# Minibinder variants against a bacterial restriction endonuclease subunit S

The target was restriction endonuclease subunit S from bacteria.

Target sequence: MPEHWAIPALKFLLSTPITDGPHETPVPAEPQDGIVFISAEAVSSGRINFSKAWGYISRADHKRYSRKYKPQQGDIYMVKSGATTGITAMVEDNREFNIWSPLAAIRANSETAPKFLLYALRSTEFQAGVALNWSYGTQQNIGMNVLENLPLPIPPYKEQATIAATLERETARIDALIGKAEQSITLLKERRSAFITAAVTGQIDLRGKQ

Starting binder sequence: MSEREKMEERLEELKELYKMAMKNFVKDGFEQLARLIREGDEEEAESEKERIRKIYEFLVKVKRKMRALEEKLAS

Structure prediction before any mutation:
């Protein structure tokens, strides 16, 4: 680690304490009358996937919940309970929605670039700290106070923006390569399955082959 | 789009809404209530019971809309 980097507790990089959604069960609403409401399933891919919304809640409930937390572009969600504990996603626009209690909301302060913070939270070192501090009951979970006190290496703000831009570009390139590899694996598995099916249904004859 | 096609799309929307509410709101509501009872949080448990009652009323309303559309489509 460069000597000019600091290693503060996460809470010192934030404009507000880490918070979450309501712990009560919201009353559902119909989509045309309601506000999209998300939980851990919507963020499990590393992005907010609104097609995986937990449901829709009334505008009255959204207004009431917004007194505690209102989504803002640049906010980072981390799953704090369940099988996907530690997974992160960023709010990329200003659409209207809200979150439920499995999601911790993390908001960078003015000296912390949100994209840099996202990648720092995803680092192997930070994620190891999360895993070492899990509470075990019926499922994995981490408390927001514990999360706030985990250390995080951080450079001066101007370096953060440059590093984040480079990381975004390079991880996008790597993800594209991974996607092509996964597509190739899928095609090979389909080819294998089609061959097996053809043979066992008599569409091709393998008798006598060695 | 024909009126029949609109009714069919609306019916599918309501079916998905019902499935979502059963999966997420009912299941999680009862799990939350059970947890509150175990923890001895009586005031919060009563509030959760009231929210579950409202979820039931929502489900009844959705079911009635689905049946009305099914009857129209069957005629």
């Amino acid at each position: 680690m460069p000597e000019h980097w600091a290693i503060p507790a996460l809470k010192f990089l934030l404009s507000t304490p880490i918070t979450d959604g309501p712990h009560e069960t919201p009353v559902p609403a119909e989509p045309q009358d309601g506000i999209v409401f998300i939980s851990a399933e919507a963020v499990s891919s590393g992005r907010i996937n609104f097609s995986k919304a937990w449901g829709y809640i009334s505008r009255a409930d959204h207004k009431r919940y917004s007194r505690k937390y209102k989504p803002q572009q640049g906010d980072i969600y981390m799953v704090k309970s369940g099988a996907t504990t530690g997974i992160t996603a960023m709010v990329e626009d200003n659409r209207e929605f809200n979150i439920w209690s499995p999601l911790a909301a993390i908001r960078a302060n003015s000296e912390t670039a949100p994209k840099f913070l996202l990648y720092a939270l995803r680092s192997t070192e930070f994620q190891a700290g999360v895993a070492l501090n899990w509470s075990y009951g019926t499922q994995q979970n981490i408390g927001m106070n514990v999360l706030e006190n985990l250390p995080l290496p951080i450079p001066p703000y101007k370096e953060q923006a440059t590093i984040a831009a480079t990381l975004e570009r390079e991880t996008a390139r790597i993800d594209a390569l991974i996607g092509k590899a996964e597509q190739s694996i899928t095609l090979l598995k389909e080819r294998r399955s089609a061959f097996i099916t053809a043979a066992v249904t008599g569409q091709i004859d393998l008798r006598g082959k060695q | 789009m024909s009126e029949r096609e609109k009714m069919e799309e609306r019916l599918e929307e309501l079916k998905e809404l019902y499935k979502m509410a059963m999966k997420n709101f009912v299941k999680d509501g009862f799990e939350q209530l059970a947890r509150l009872i175990r923890e001895g949080d009586e005031e919060e448990a009563e509030s959760e019971k009231e929210r579950i009652r409202k979820i039931y009323e929502f489900l009844v309303k959705v079911k009635r809309k689905m049946r009305a559309l099914e009857e129209k489509l069957a005629s």

Every structure and binding outcome below came from computational prediction of the interface, and none was measured.

## A to V at position 21

With A to V at position 21, the binder ranked far better than the starting design. A21, in the binder's first helix, had made no consistent contact with the target, whereas V21 rested against target P28. Binder R51 meanwhile lost its packing against target T25. The two added methyl groups probably filled a space beside the nonpolar proline ring. The mutation was kept, and this variant became the reference, the running best against which new variants were compared.

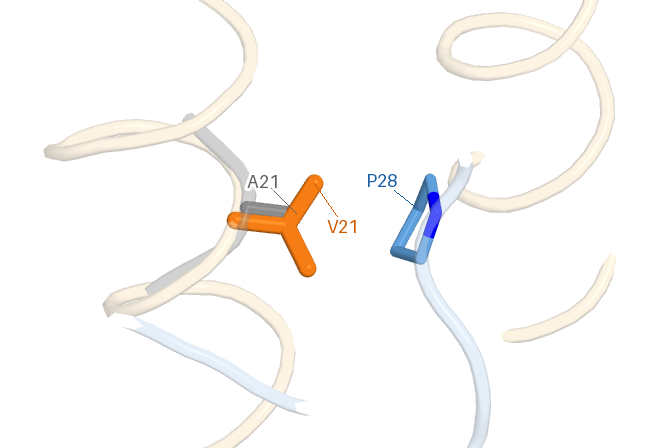
A to V at position 21 beside target P28, with the old side chain in gray, the new one in orange and the target in blue. Throughout, dashed lines are the polar contacts of just the one model drawn; the text counts only contacts that most of the models share.

## R to K at position 51

Changing R to K at position 51 was expected to reduce affinity. From the second helix, R51 had lain against target E24, formed a salt bridge with it and donated a hydrogen bond to the backbone of target T25. K51 retained only the salt bridge and sat near the like charge of target R64. A single amino group apparently could not replace the broad guanidinium group, which can engage several partners at once. R51 stayed.

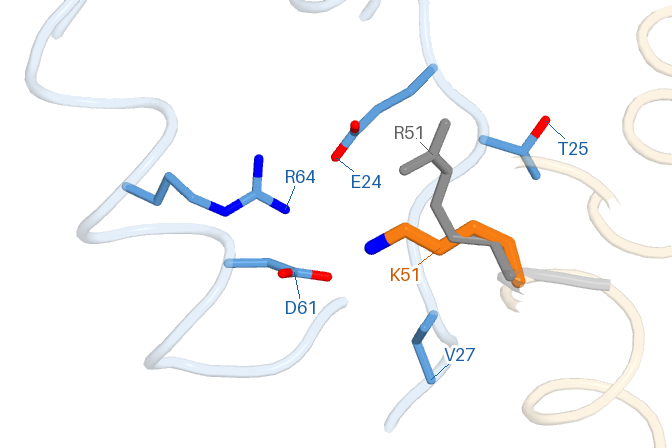
R to K at position 51, shown with target E24, T25, V27, D61 and R64.

## F to Y at position 58

The variant carrying F to Y at position 58 came out far behind the reference in the prediction. F58, in the second helix, had covered target loop residues P28, A29 and E30. The variant could not be placed reliably on the target, so its contacts were unknown. Since tyrosine adds only a hydroxyl, the site may have had little tolerance for extra length or polarity. The mutation was dropped.

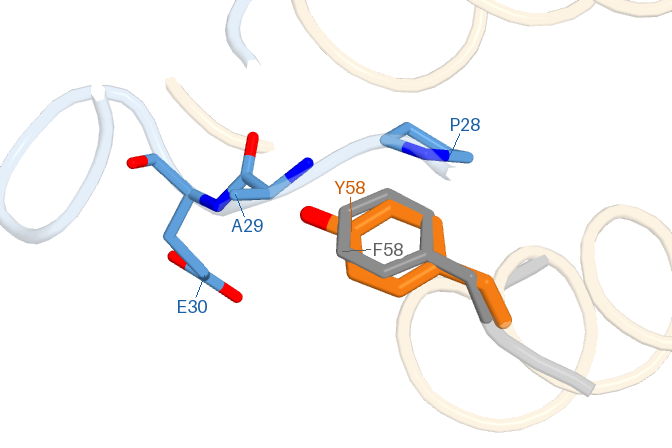
F to Y at position 58, with target P28, A29 and E30.

## M to Y at position 20

M to Y at position 20 underperformed by a wide margin in silico and was not kept. In the reference, M20 lay along the target strand formed by W54, G55 and Y56. No dependable model of the complex emerged with tyrosine. One plausible reading was that flexible methionine could follow the surface of the strand in a way that a rigid, bulkier ring could not.

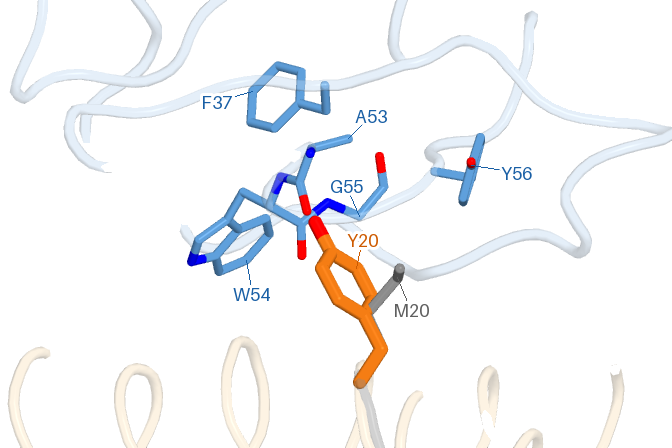
M to Y at position 20, overlaid on the reference pose with target F37, A53, W54, G55 and Y56.

## Q to R at position 32

The ranking was essentially unchanged by Q to R at position 32. Like Q32, R32 formed a hydrogen bond with the backbone of target H23, and it also leaned against target H23 and E24. Elsewhere, binder R51 came close to the positive charge of target R64. The added packing may have been offset by repulsion, or may simply have been worth little. The reference kept Q32.

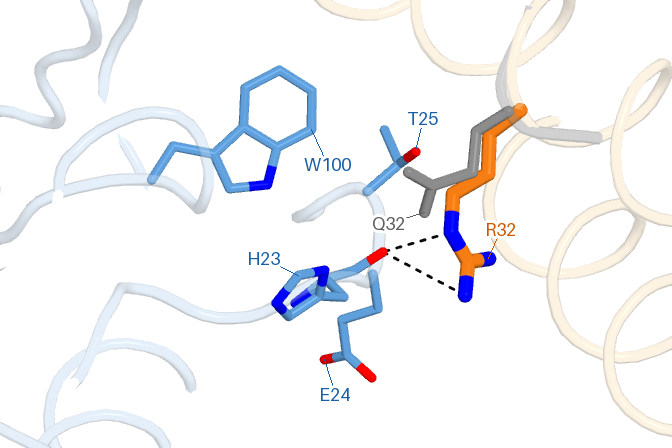
Q to R at position 32, near target H23, E24, T25 and W100.

## F to W at position 58

A much weaker binder was expected from F to W at position 58. Phenylalanine had fitted against target P28, A29 and E30, but with tryptophan the binding geometry was uncertain. Together with the tyrosine variant, this suggested that aromatic character was not sufficient and that the size and shape of the ring mattered. F58 was retained.

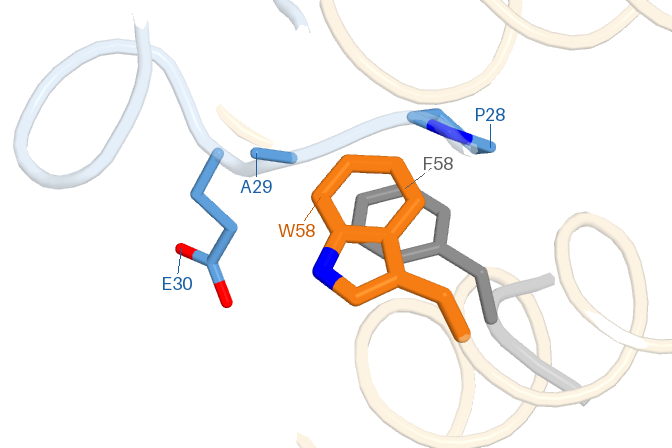
F to W at position 58, superimposed on the reference pose beside target P28, A29 and E30.

## N to I at position 24

The mutation of N to I at position 24 ranked far worse than the reference and was set aside. N24 had both touched target W54 and formed a hydrogen bond with its backbone. The prediction gave no trustworthy arrangement for the variant. An isoleucine side chain cannot form that bond, so it may have left a backbone group of the target strand without a partner, although its branched shape could also have fitted poorly.

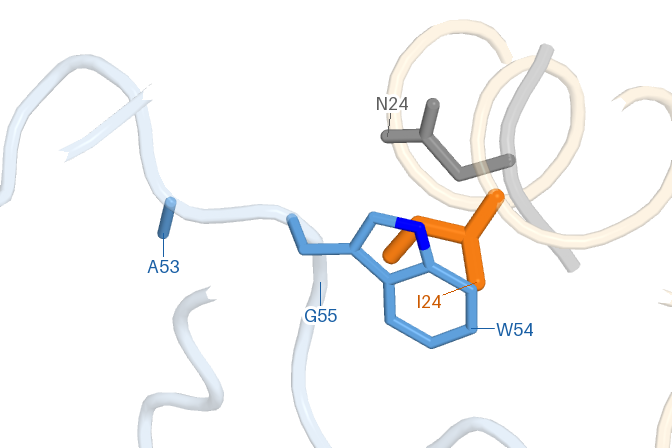
N to I at position 24, laid onto the reference pose with target A53, W54 and G55.

## K to R at position 65

With K to R at position 65, the design came out level with the reference in the prediction. Both side chains reached from the second helix to form a salt bridge with target E30. Either positive group seemed adequate here, unlike at binder position 51, where arginine had made contacts that lysine did not reproduce. K65 remained in place.

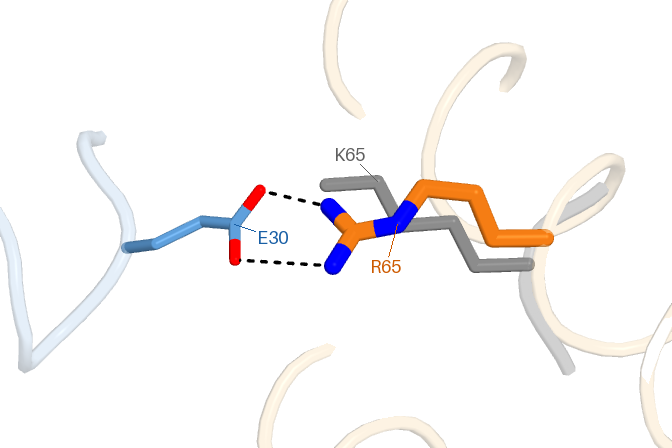
K to R at position 65, next to target E30.

## Q to D at position 32

The variant with Q to D at position 32 underperformed the reference in silico. The hydrogen bond from Q32 to the backbone of target H23 disappeared, and D32 bonded to target T25 instead. Aspartate is shorter than glutamine or arginine and, when charged, has no side-chain hydrogen to donate. The position therefore appeared to favor a longer donor able to reach that backbone, and Q32 was kept.

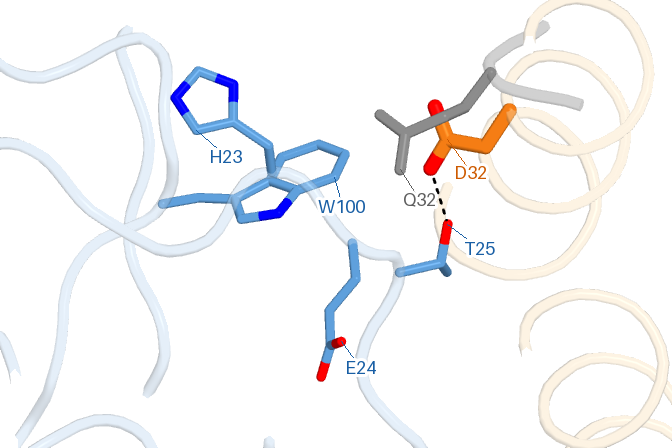
Q to D at position 32, with target H23, E24, T25 and W100.

## I to S at position 55

I to S at position 55 was expected to reduce affinity sharply. I55, in the second helix, had been one of the binder's hydrophobic residues around target P28, along with V21, F25 and F58. The serine variant had no well-defined placement on the target. A small polar side chain probably left a gap in this nonpolar cluster. The reference was unchanged.

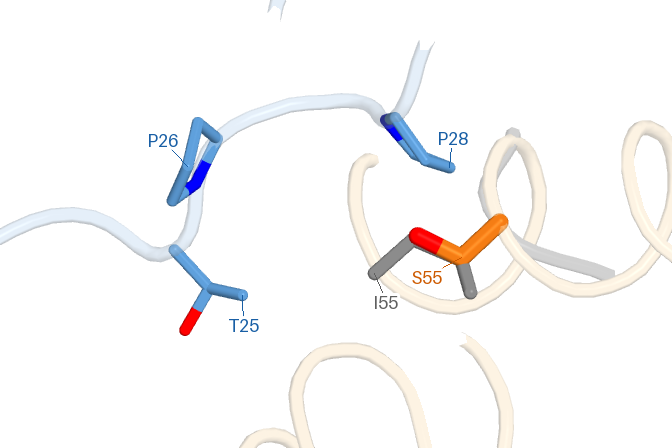
I to S at position 55, shown with target T25, P26 and P28.

## F to V at position 58

Mutating F to V at position 58 left the design far behind in the prediction, and the change was discarded. No reliable complex was obtained to compare with the contacts of F58 along target P28, A29 and E30. Valine is hydrophobic but much shorter, and it presumably could not span that stretch. A smaller side chain thus served no better than the larger rings had.

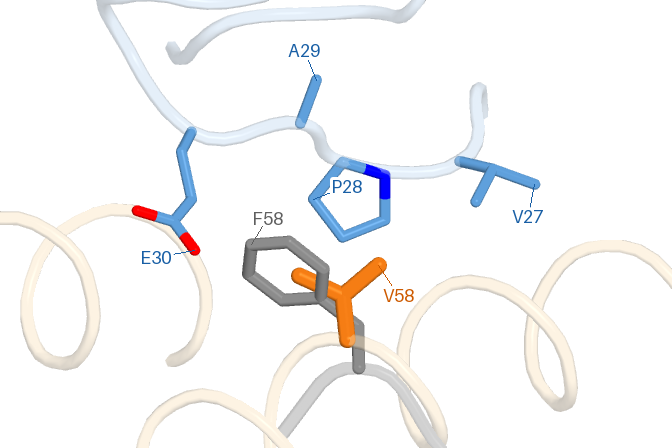
F to V at position 58, overlaid on the reference pose with target V27, P28, A29 and E30.

## D to Y at position 28

The variant bearing D to Y at binder position 28 ranked about the same as the reference. D28, in the first helix, had sat against target W54 and W100 and formed a hydrogen bond with W54. Y28 gave up the W54 contacts and lay against target T25 and W100, while binder R51 regained its packing with T25. The gains and losses seemed to balance, and the mutation was not adopted.

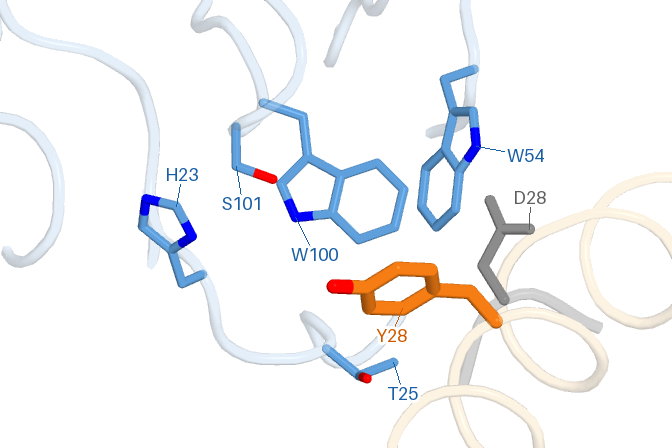
D to Y at binder position 28, among target H23, T25, W54, W100 and S101.

## I to F at position 55

In silico, I to F at position 55 underperformed heavily. I55 had contacted target P28, whereas the phenylalanine variant could not be positioned with any certainty. Because both serine and phenylalanine fared badly, the site appeared to need a nonpolar side chain of a particular size and shape. A ring may have crowded the neighboring residues. I55 was retained.

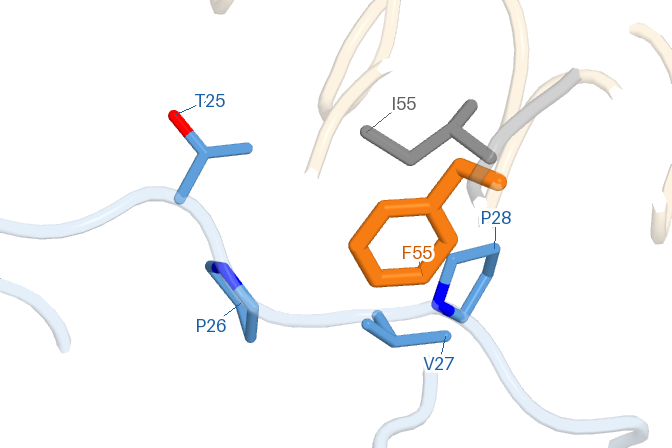
I to F at position 55, superimposed on the reference pose with target T25, P26, V27 and P28.

## D to A at position 28

D to A at binder position 28 came out ahead in the prediction. A28 lost the hydrogen bond that D28 had made to target W54 but stayed in contact with both W54 and W100, and binder F25 gained a contact with target I57. Holding a charged group against two tryptophans may have cost more than the hydrogen bond returned. Tyrosine had also removed the charge, without benefit, so the small size of alanine probably mattered too. This variant, carrying V21 and A28, became the reference.

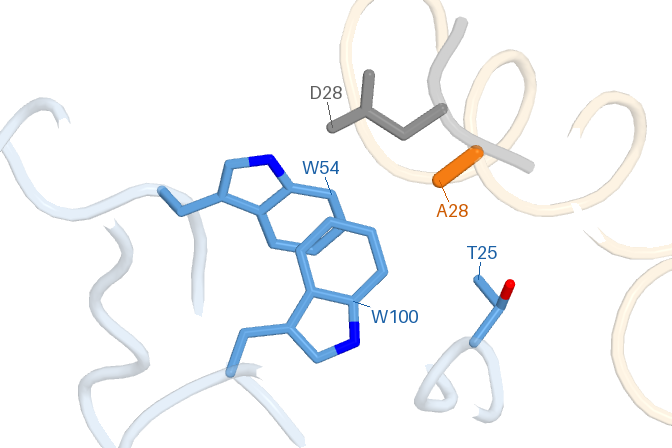
D to A at binder position 28, with target T25, W54 and W100.

## F to L at position 25

Against the new reference, F to L at position 25 ranked far worse. F25 had bridged two parts of the target, touching P26, V27 and P28 in the loop and W54, G55 and I57 in the strand. How the leucine variant would sit on the target was unresolved. Although hydrophobic, leucine likely lacked the reach and flat face needed to cover both surfaces. The mutation was not carried forward.

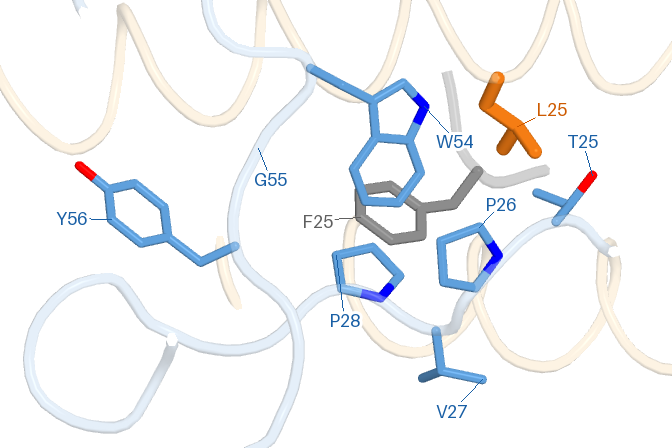
F to L at binder position 25, shown with target T25, P26, V27, P28, W54, G55 and Y56.

## F to Q at position 58

The variant with F to Q at position 58 was expected to be a far weaker binder, and F58 stayed. The prediction did not settle on a credible complex, leaving the fate of the contacts with target P28, A29 and E30 unknown. A flexible polar amide was probably a poor substitute for the phenyl ring, consistent with the close fit suggested by tyrosine, tryptophan and valine.

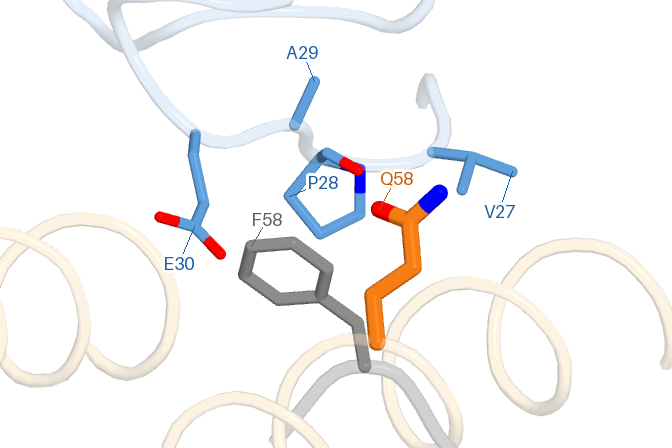
F to Q at position 58, laid onto the reference pose beside target V27, P28, A29 and E30.

## Resulting design

The best design overall combined A to V at position 21 with D to A at position 28. It ranked far better than the starting design, and its interface was predicted with confidence.

Final binder sequence: MSEREKMEERLEELKELYKMVMKNFVKAGFEQLARLIREGDEEEAESEKERIRKIYEFLVKVKRKMRALEEKLAS

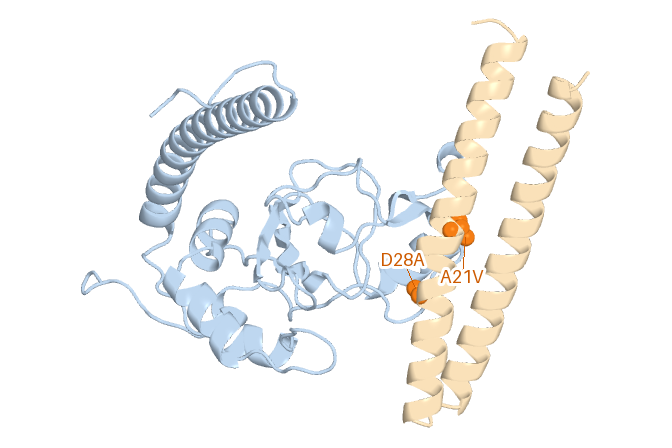
The whole final complex, with the target in pale blue, the binder in pale orange and the side chains that differ from the start as orange spheres.

## What the predictions favored

The predictions favored a closely fitted hydrophobic cluster around target P28, built from binder V21, F25, I55 and F58. Valine was much preferred to alanine at position 21. Every replacement tried at the other three positions ranked far worse, including conservative ones: leucine at 25, serine or phenylalanine at 55, and tyrosine, tryptophan, valine or glutamine at 58. Those variants lacked reliable structures, so the reasons remained inferences.

Along the target strand containing W54, the preferred binder residues were flexible M20 over tyrosine and hydrogen-bonding N24 over isoleucine. At binder position 28, small, uncharged alanine suited target W54 and W100 better than aspartate did, while tyrosine offered no advantage.

Among the polar contacts, the predictions favored arginine over lysine at binder position 51, where it engaged both target E24 and the T25 backbone. Position 32 accepted glutamine or arginine as a long donor to the target H23 backbone, with aspartate best avoided. Position 65 accepted either lysine or arginine opposite target E30.